# Exploring an antibody interface with a DUF5017 protein

The target is a DUF5017 domain-containing protein from Chitinophaga, possibly just one domain of it. The binder is an antibody Fv with a heavy chain (HC) and a light chain (LC), each numbered sequentially.

Target sequence: MKTVLIILSILTMTVSCKKEPKLDTPDFNLTASSVTFEAGKEGQFDFEGTAGIISFYSGETGFEYAPPGTAGSVNKSVTVKGYSDARPTKFTYTYAAKGTYKAFFVAKNVNIYAGKEVVRAITVTVTD

Starting design: VH: EVQLVESGGVLVKPGGSLKLSCAASGFTFRDHDMSWVRQTPEKRLEWVATITDDGSDKYYTDDVKGRFTVSRDNARNNLFLQMSHLRSEDTGIYYCSRVNPLASFDFWGRGTTLTVSS VL: DIQMTQSPTSLSVSVGETVTITCRISENVGFLVAWYQQKEGKSPQLLVYAGDFLKDGVPSRFSGSGSGTQYSLKINSLQSEDFGNYYCQHIKGGRFTFGGGTKVEIK

Modelled complex:
């Protein structure tokens, strides 16, 4: 029997023991893949689940989402949920001009070790 | 109003020891992780240490491991930094800061100045 | 070793101009990037966290973006109160690292 090897294995295991807090991928989904709104009138997005923070990119000029790995300009988002205990199930937004927009919701969970995100796309058709 | 007030910064000789304090008010101190961040004379910002809300875990930049100990007193709303074996490169303004759960420093104190010089 | 390069080191600009500051990180740390403003004689203040979220009370002329190894802070139509130093910051494995800073000063 190799008693010395067993002792060395145990010492090696104890030296490497570290614990990081778990961080879950956000459980956040839109209830639809497309919506139709009237220009100038408040439209509503519905969703299930939540995340630590949630931002919205309407797809209008200056508010377009640039997926990871693409070169792009700095675009603005609209806050859906900042850091809070809130658990919203809907978000309202008004499009001024008719057209078709590719909108995105970006949901993030964050701690001091890691961040995890999901990105949910939705096509918005705005009519007169 | 969130307030963080640091104190204890003075001139210390190399090899010396010093304890910095931070008095917190305007929020529930025991619910927040807290950090020390320093600013060098060249205006660079350097994270020094973080302590979790209940004090169960402590994190340090490599430069200060074995020399600095962060601690807190949740009953009195105080954050501390015990420093030993001080070096000239430890010279700077030491800020007490609150860590938000989104991995950033959302409130900073006014700072206390430490000078390590012969 | 993770390197974090902030550029430019300084800017001389006029009120009303648009400013972009860039932070390049030697490896992909995800979206865990924050931006801070420090006015002369003051403590740093958080502007942007988690890559693109504006802290409450920060004017909408500020915006953050980026992914992977490159993140930017943009100031649209710079105001006189925006002069000062700006720092990016990332976190990985419980360790915070700041960029070298960018001084934004009046032209």
């Amino acid at each position: 029997m190799k008693t010395v090897l067993i002792i060395l294995s145990i010492l090696t295991m104890t030296v490497s023991c570290k614990k990081e807090p778990k961080l879950d991928t956000p459980d956040f989904n839109l209830t639809a893949s497309s919506v139709t709104f009237e220009a100038g009138k408040e439209g509503q997005f519905d969703f299930e689940g939540t995340a630590g923070i949630i931002s919205f990119y309407s797809g209008e000029t200056g508010f377009e989402y640039a997926p990871p790995g693409t070169a792009g300009s700095v675009n603005k988002s609209v806050t859906v949920k900042g850091y809070s205990d809130a658990r919203p199930t809907k978000f309202t937004y008004t499009y001024a001009a008719k057209g078709t927009y590719k909108a995105f919701f970006v949901a993030k969970n964050v701690n001091i070790y890691a961040g995890k995100e999901v990105v949910r796309a939705i096509t918005v058709t705005v009519t007169d | 109003e969130v307030q963080l007030v640091e104190s204890g910064g003075v001139l210390v000789k190399p090899g010396g020891s010093l304890k910095l304090s931070c008095a917190a008010s305007g929020f529930t101190f025991r619910d927040h992780d807290m950090s020390w961040v320093r600013q060098t004379p060249e205006k660079r910002l350097e994270w020094v240490a973080t302590i979790t809300d209940d004090g169960s875990d402590k994190y340090y930049t490599d430069d200060v491991k074995g020399r600095f100990t962060v601690s807190r007193d949740n009953a009195r709303n105080n954050l501390f930094l015990q420093m030993s074996h001080l070096r000239s490169e430890d010279t700077g303004i030491y800020y007490c800061s609150r860590v938000n759960p989104l991995a950033s420093f959302d409130f900073w104190g006014r700072g206390t100045t430490l000078t390590v010089s012969s | 070793d993770i390197q974090m390069t902030q550029s430019p080191t300084s800017l001389s600009v006029s009120v009303g101009e648009t400013v972009t500051i860039t932070c390049r990180i030697s490896e992909n740390v995800g979206f865990l990037v924050a931006w801070y403003q420090q006015k002369e004689g003051k403590s740093p203040q958080l502007l942007v966290y988690a890559g693109d979220f504006l802290k409450d009370g920060v004017p909408s002329r500020f915006s953050g973006s980026g992914s992977g190894t490159q993140y930017s802070l943009k100031i649209n139509s710079l105001q006189s109160e925006d002069f000062g130093n700006y720092y990016c910051q990332h976190i990985k494995g419980g360790r915070f690292t700041f960029g070298g800073g960018t001084k934004v000063e009046i032209k």

The site spans strands bearing target I53, S55, Y57, K108 and V110, and loops bearing target Y83, I112 and Y113. All structures and binding effects here are computed predictions, not measurements.

## 1. LC D52E + I91Y

Problem: LC D52, in CDR-L2, hydrogen-bonds to target Y57 and forms a salt bridge with K108. LC I91, in CDR-L3, rests against target I112. What happens when both grow?

Solution: The mutant ranks lower than the starting design. The model cannot place it reliably, so neither change can be singled out.

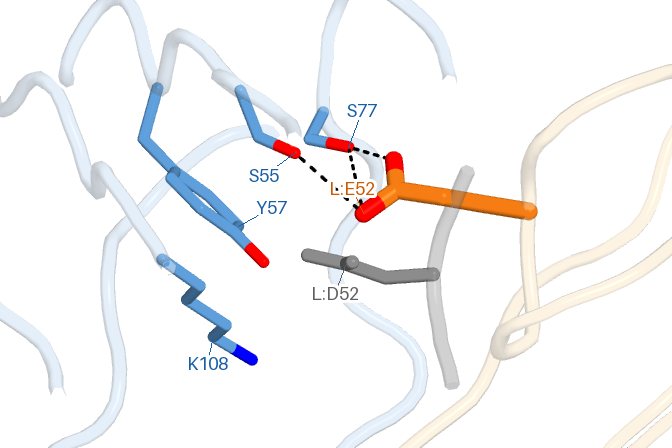
LC D52E near target S55, Y57, S77 and K108, with the old side chain gray, the new one orange and target residues blue. Here and below, any dashes link polar atoms that lie close in one sampled model; a bond that most other predictions lack is treated as absent in the text.

## 2. LC D52E + G93N

Problem: LC D52 pairs with target Y57 and K108, while LC G93, in CDR-L3, grazes target I112 and Y113. How do glutamate and asparagine fare there?

Solution: By the model, this mutant is less likely to bind. Its placement is again uncertain. The shared D52E is a suspect, though it is not tested alone.

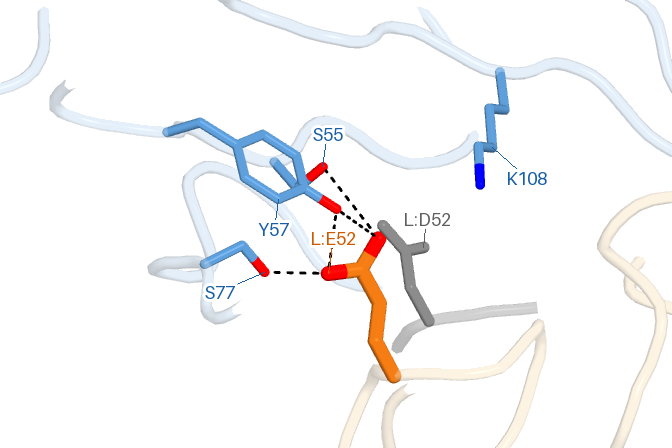
LC D52E with target S55, Y57, S77 and K108.

## 3. LC G93N

Problem: LC G93 only brushes target I112 and Y113. What does asparagine do by itself?

Solution: The ranking is about the same, and the starting design stays. N93 touches those residues just as lightly, which suggests that D52E, or the combination, causes the drop in mutant 2.

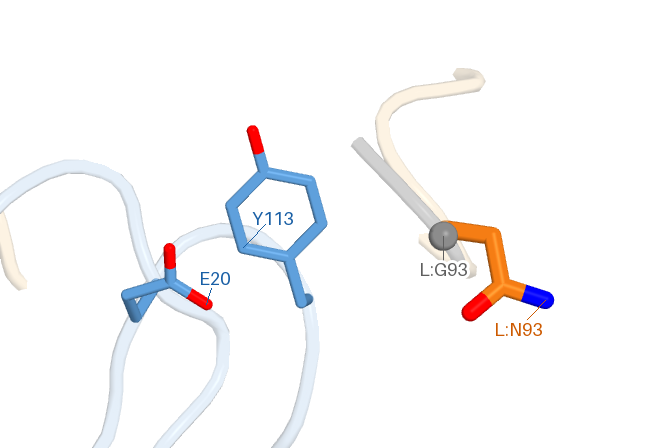
LC G93N with target E20 and Y113.

## 4. HC Y59V + LC A50W

Problem: HC Y59, in CDR-H2, lies against target Y113 and hydrogen-bonds to it. LC A50, in CDR-L2, has a backbone hydrogen bond to target K108. What if the first shrinks and the second grows?

Solution: This pair ranks lower, with no dependable bound arrangement. Valine lacks tyrosine's ring and hydroxyl, and tryptophan may crowd target K108, but their effects cannot be separated.

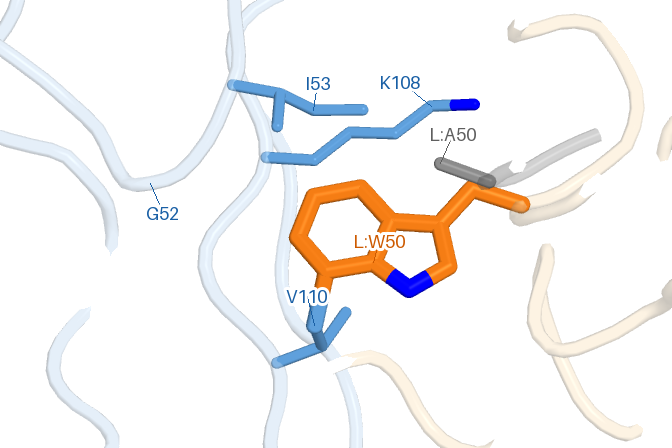
LC A50W with target G52, I53, K108 and V110.

## 5. LC G30N

Problem: LC G30, in CDR-L1, has no consistent contact with the target. Does a polar side chain matter here?

Solution: The predicted chance of binding hardly moves, and glycine stays. N30 just grazes target G115, probably too little to count.

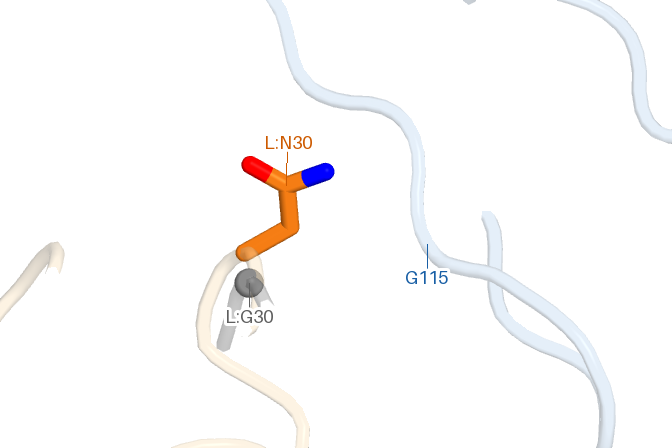
LC G30N with target G115.

## 6. HC L102V

Problem: HC L102, in CDR-H3, sits against a hydrophobic patch of target I53, Y83 and V110. How does the shorter valine fare?

Solution: The mutant ranks far higher and becomes the best design so far, so L102V is carried forward. V102 keeps the same partners, and LC F53 gains contact with target K108. A compact side chain may let neighbouring loops settle better, though the contacts hardly explain so large a gain.

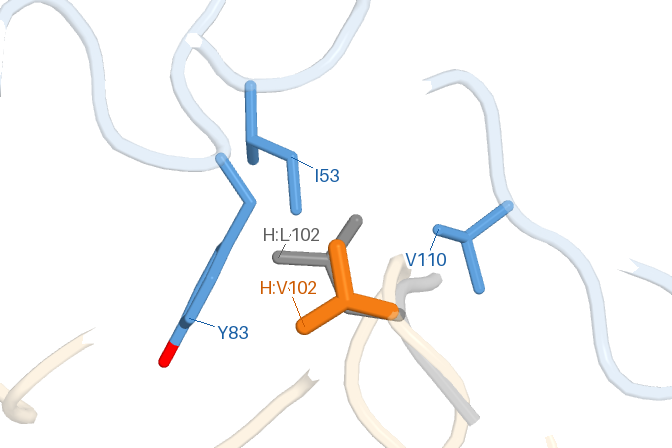
HC L102V with target I53, Y83 and V110.

## 7. LC G93N

Problem: With HC V102 in place, LC G93 still skims target I112 and Y113. What does asparagine do in this setting?

Solution: It ranks about level with the best design so far and is not kept. N93 makes a backbone-to-backbone hydrogen bond with target Y113, a bond that does not involve its side chain.

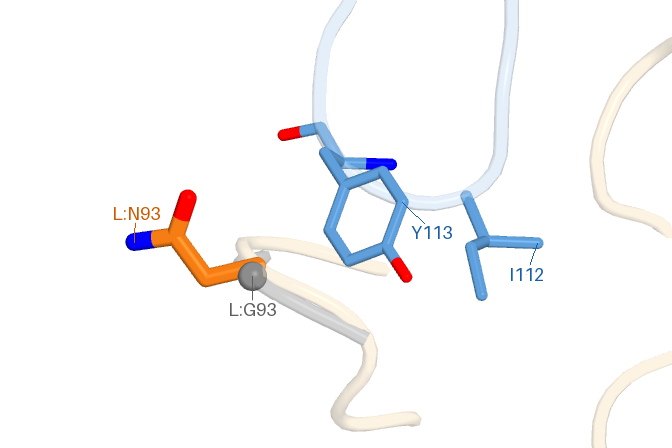
LC G93N with target I112 and Y113.

## 8. LC I91Y

Problem: LC I91 makes a hydrophobic contact with target I112. What does tyrosine alone do there?

Solution: The model finds this mutant far less likely to bind. Y91 lies against target I112 and Y113 and hydrogen-bonds to their backbone. However, HC A103 loses target I112, LC Y49 loses target I53, and LC D52 loses its salt bridge with target K108. The bulky ring probably makes its contacts by displacing others.

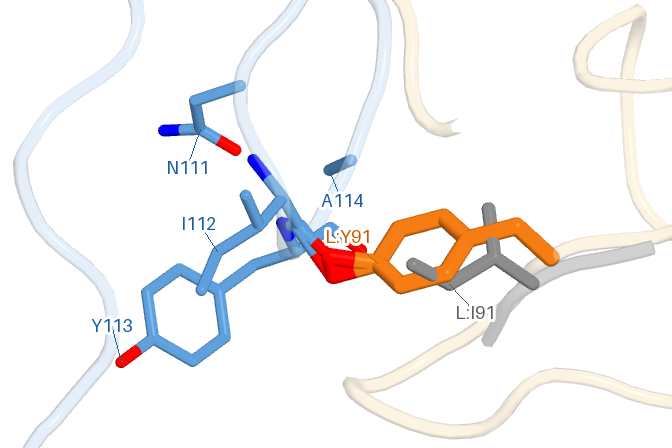
LC I91Y with target N111, I112, Y113 and A114.

## 9. LC Y49F

Problem: The framework residue LC Y49 leans on target I53 and Y83. What follows from removing its hydroxyl?

Solution: The mutant ranks lower. F49 keeps both partners, but LC F53 shifts from target I54 toward K81 and G82. HC V102 loses target I53, and HC Y59 no longer nestles against target Y113. The hydroxyl may help position the interface, although no hydrogen bond from it to the target is seen.

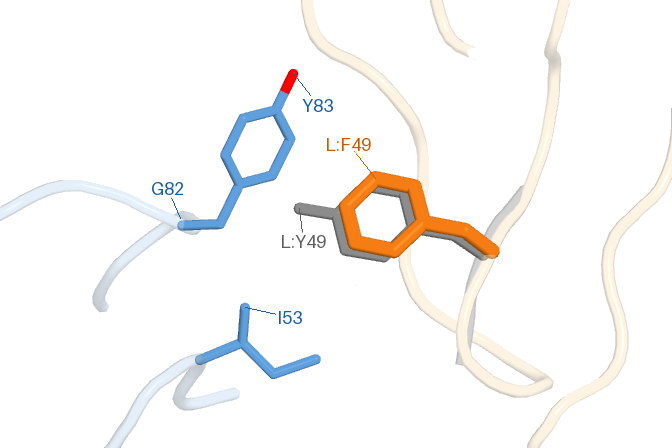
LC Y49F with target I53, G82 and Y83.

## 10. HC H32F

Problem: HC H32, in CDR-H1, makes no lasting target contact. Does phenylalanine make a difference?

Solution: The ranking is essentially unchanged, so histidine stays. F32 finds no steady partner either, and the position seems to lie outside the interface.

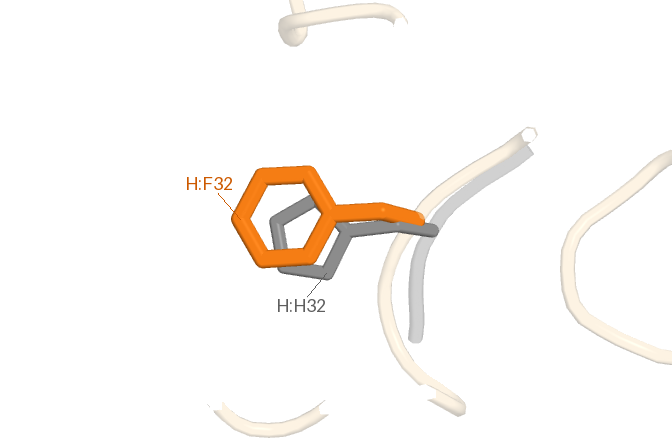
HC H32F, with no target residue close enough to be drawn.

## 11. LC I91Y + G93N

Problem: LC I91 rests on target I112, and LC G93 brushes target I112 and Y113. How do these CDR-L3 changes behave together?

Solution: Together they rank far lower. Y91 repeats its contacts with target I112 and Y113, N93 grazes Y113, and HC Y59 picks up I112. HC A103 and LC Y49 again lose target I112 and I53, respectively, and LC F53 loses target K108. Given mutants 7 and 8, tyrosine is the likely cause.

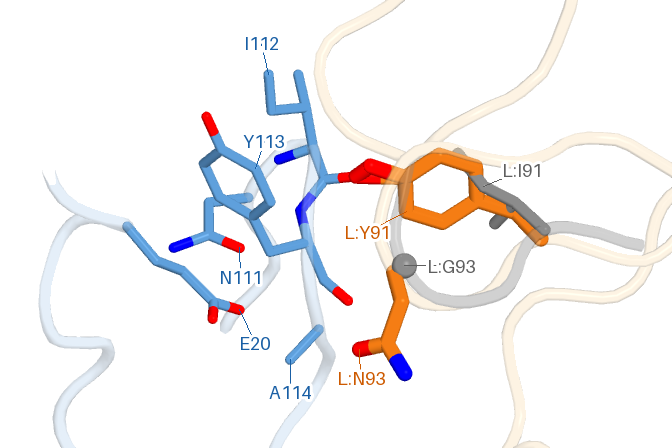
LC I91Y + G93N with target E20, N111, I112, Y113 and A114.

## 12. HC D57E + LC I91Y

Problem: HC D57, in CDR-H2, faintly touches target K18, while LC I91 meets target I112. What comes of pairing a longer acid with tyrosine?

Solution: Binding is far less likely, by the model. E57 merely skims target Y113, while Y91 contacts target I112 and hydrogen-bonds to its backbone. The same HC A103 and LC Y49 contacts vanish, as does the packing of HC Y59 with target Y113. The recurring losses again implicate tyrosine's bulk.

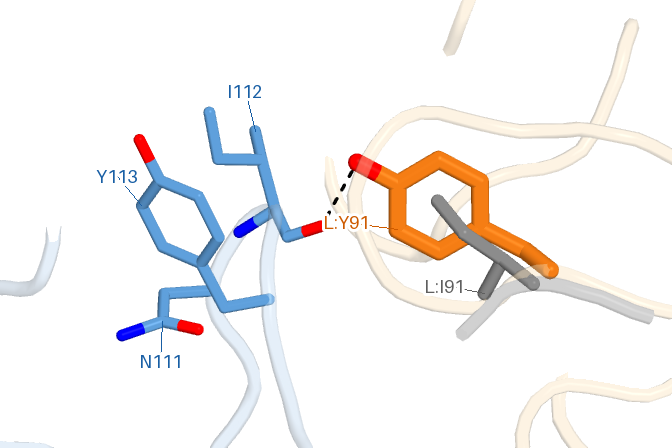
LC I91Y with target N111, I112 and Y113.

## 13. LC K92R + G93N

Problem: In CDR-L3, LC K92 has no steady target partner, and LC G93 lightly touches target I112 and Y113. What do arginine and asparagine bring?

Solution: The mutant ranks much the same and is not adopted. R92 grazes target I112 and Y113, and N93 makes the backbone bond with Y113. Neither side chain appears to engage enough to matter.

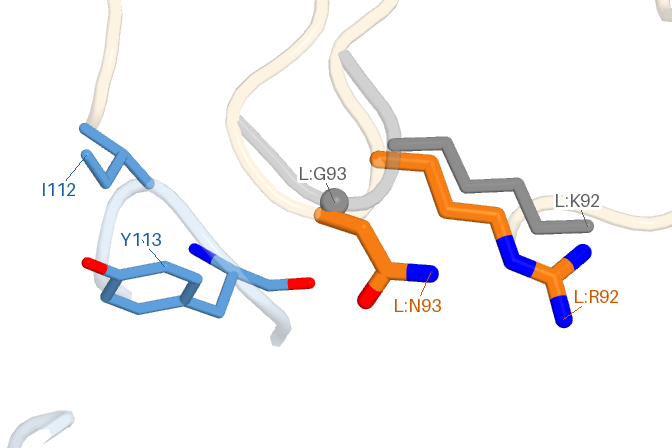
LC K92R + G93N with target I112 and Y113.

## 14. HC D33H + LC D52E

Problem: HC D33, in CDR-H1, just reaches target I112. LC D52 hydrogen-bonds to target Y57, makes a backbone hydrogen bond with S77 and forms a salt bridge with K108. How do histidine and glutamate compare?

Solution: The mutant ranks higher, and both changes join HC L102V in the best design so far. H33 settles against target I112. E52 keeps the salt bridge and hydrogen-bonds to target S55, Y57 and S77, while LC S67 loses target P68 and G69.

A ring plausibly suits the nonpolar I112 better than a carboxylate, and glutamate reaches further among the polar groups. Neither change can take the credit alone. D52E also appears in lower-ranked mutants 1 and 2, so its effect may depend on the accompanying changes.

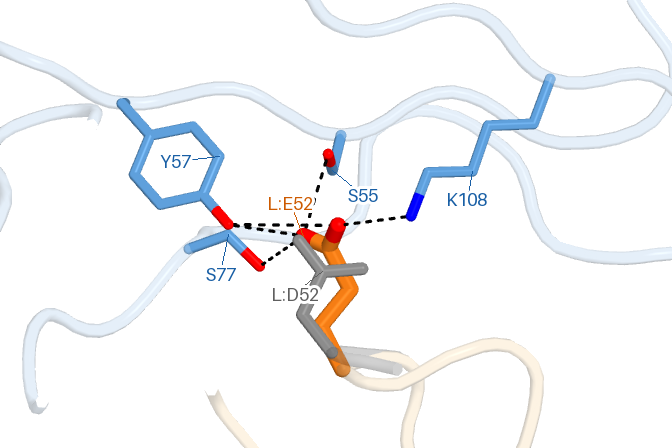
LC D52E with target S55, Y57, S77 and K108.

## 15. HC D57L + LC L32P

Problem: HC D57 now grazes target Y113, and LC L32, in CDR-L1, covers target V110 and A114. What do leucine and proline do in their places?

Solution: This mutant is less likely to bind, by the model. L57 contacts target K18 and E20, and HC Y59 hydrogen-bonds to that E20. P32 only brushes target K108, while LC F31 gains target A114 but loses K108, K116 and E117. Proline may distort CDR-L1 as well as remove hydrophobic contact, though it is not tested alone.

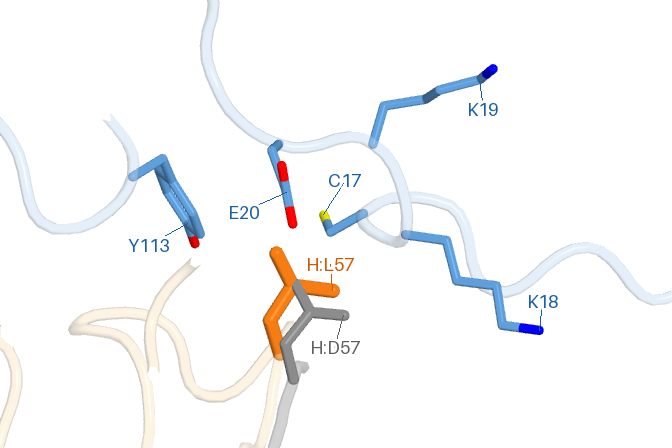
HC D57L with target C17, K18, K19, E20 and Y113.

## The resulting design

The overall best is mutant 14, carrying HC D33H + HC L102V + LC D52E. It ranks far higher than the start, and its predicted interface is confident.

Final design: VH: EVQLVESGGVLVKPGGSLKLSCAASGFTFRDHHMSWVRQTPEKRLEWVATITDDGSDKYYTDDVKGRFTVSRDNARNNLFLQMSHLRSEDTGIYYCSRVNPVASFDFWGRGTTLTVSS VL: DIQMTQSPTSLSVSVGETVTITCRISENVGFLVAWYQQKEGKSPQLLVYAGEFLKDGVPSRFSGSGSGTQYSLKINSLQSEDFGNYYCQHIKGGRFTFGGGTKVEIK

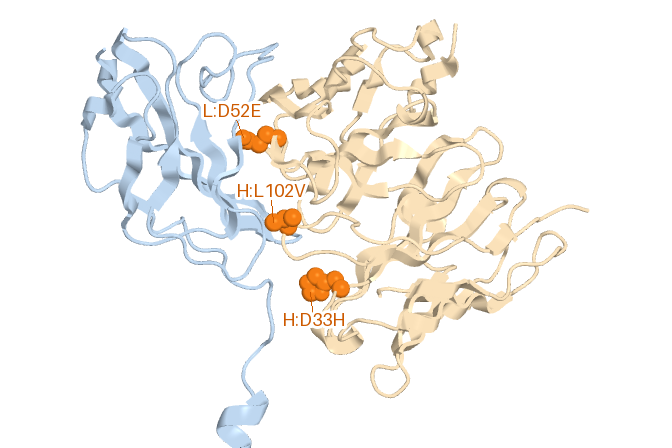
The whole final complex, with the target pale blue, the binder pale orange and side chains that differ from the start as orange spheres.

## What this target wants

The predictions favor compact hydrophobic contact with target I53, Y83 and V110. Valine at HC 102 gives the clearest gain, with HC P101 and LC Y49 alongside. LC F31, L32 and F53 extend the nonpolar contact across the strands.

At target I112 and Y113, the favored design uses isoleucine at LC 91, a small HC A103, rings at HC H33 and Y59, and backbone hydrogen bonds from LC G93 and G94. An acid at LC 52 meets target K108 and Y57, with glutamate favored only in the company of HC H33 and V102.

The predictions argue most strongly against tyrosine at LC 91, and also against phenylalanine at LC 49. HC Y59V + LC A50W and HC D57L + LC L32P are disfavored as pairs. The changes tried at HC 32 and LC 30, 92 and 93 make little predicted difference.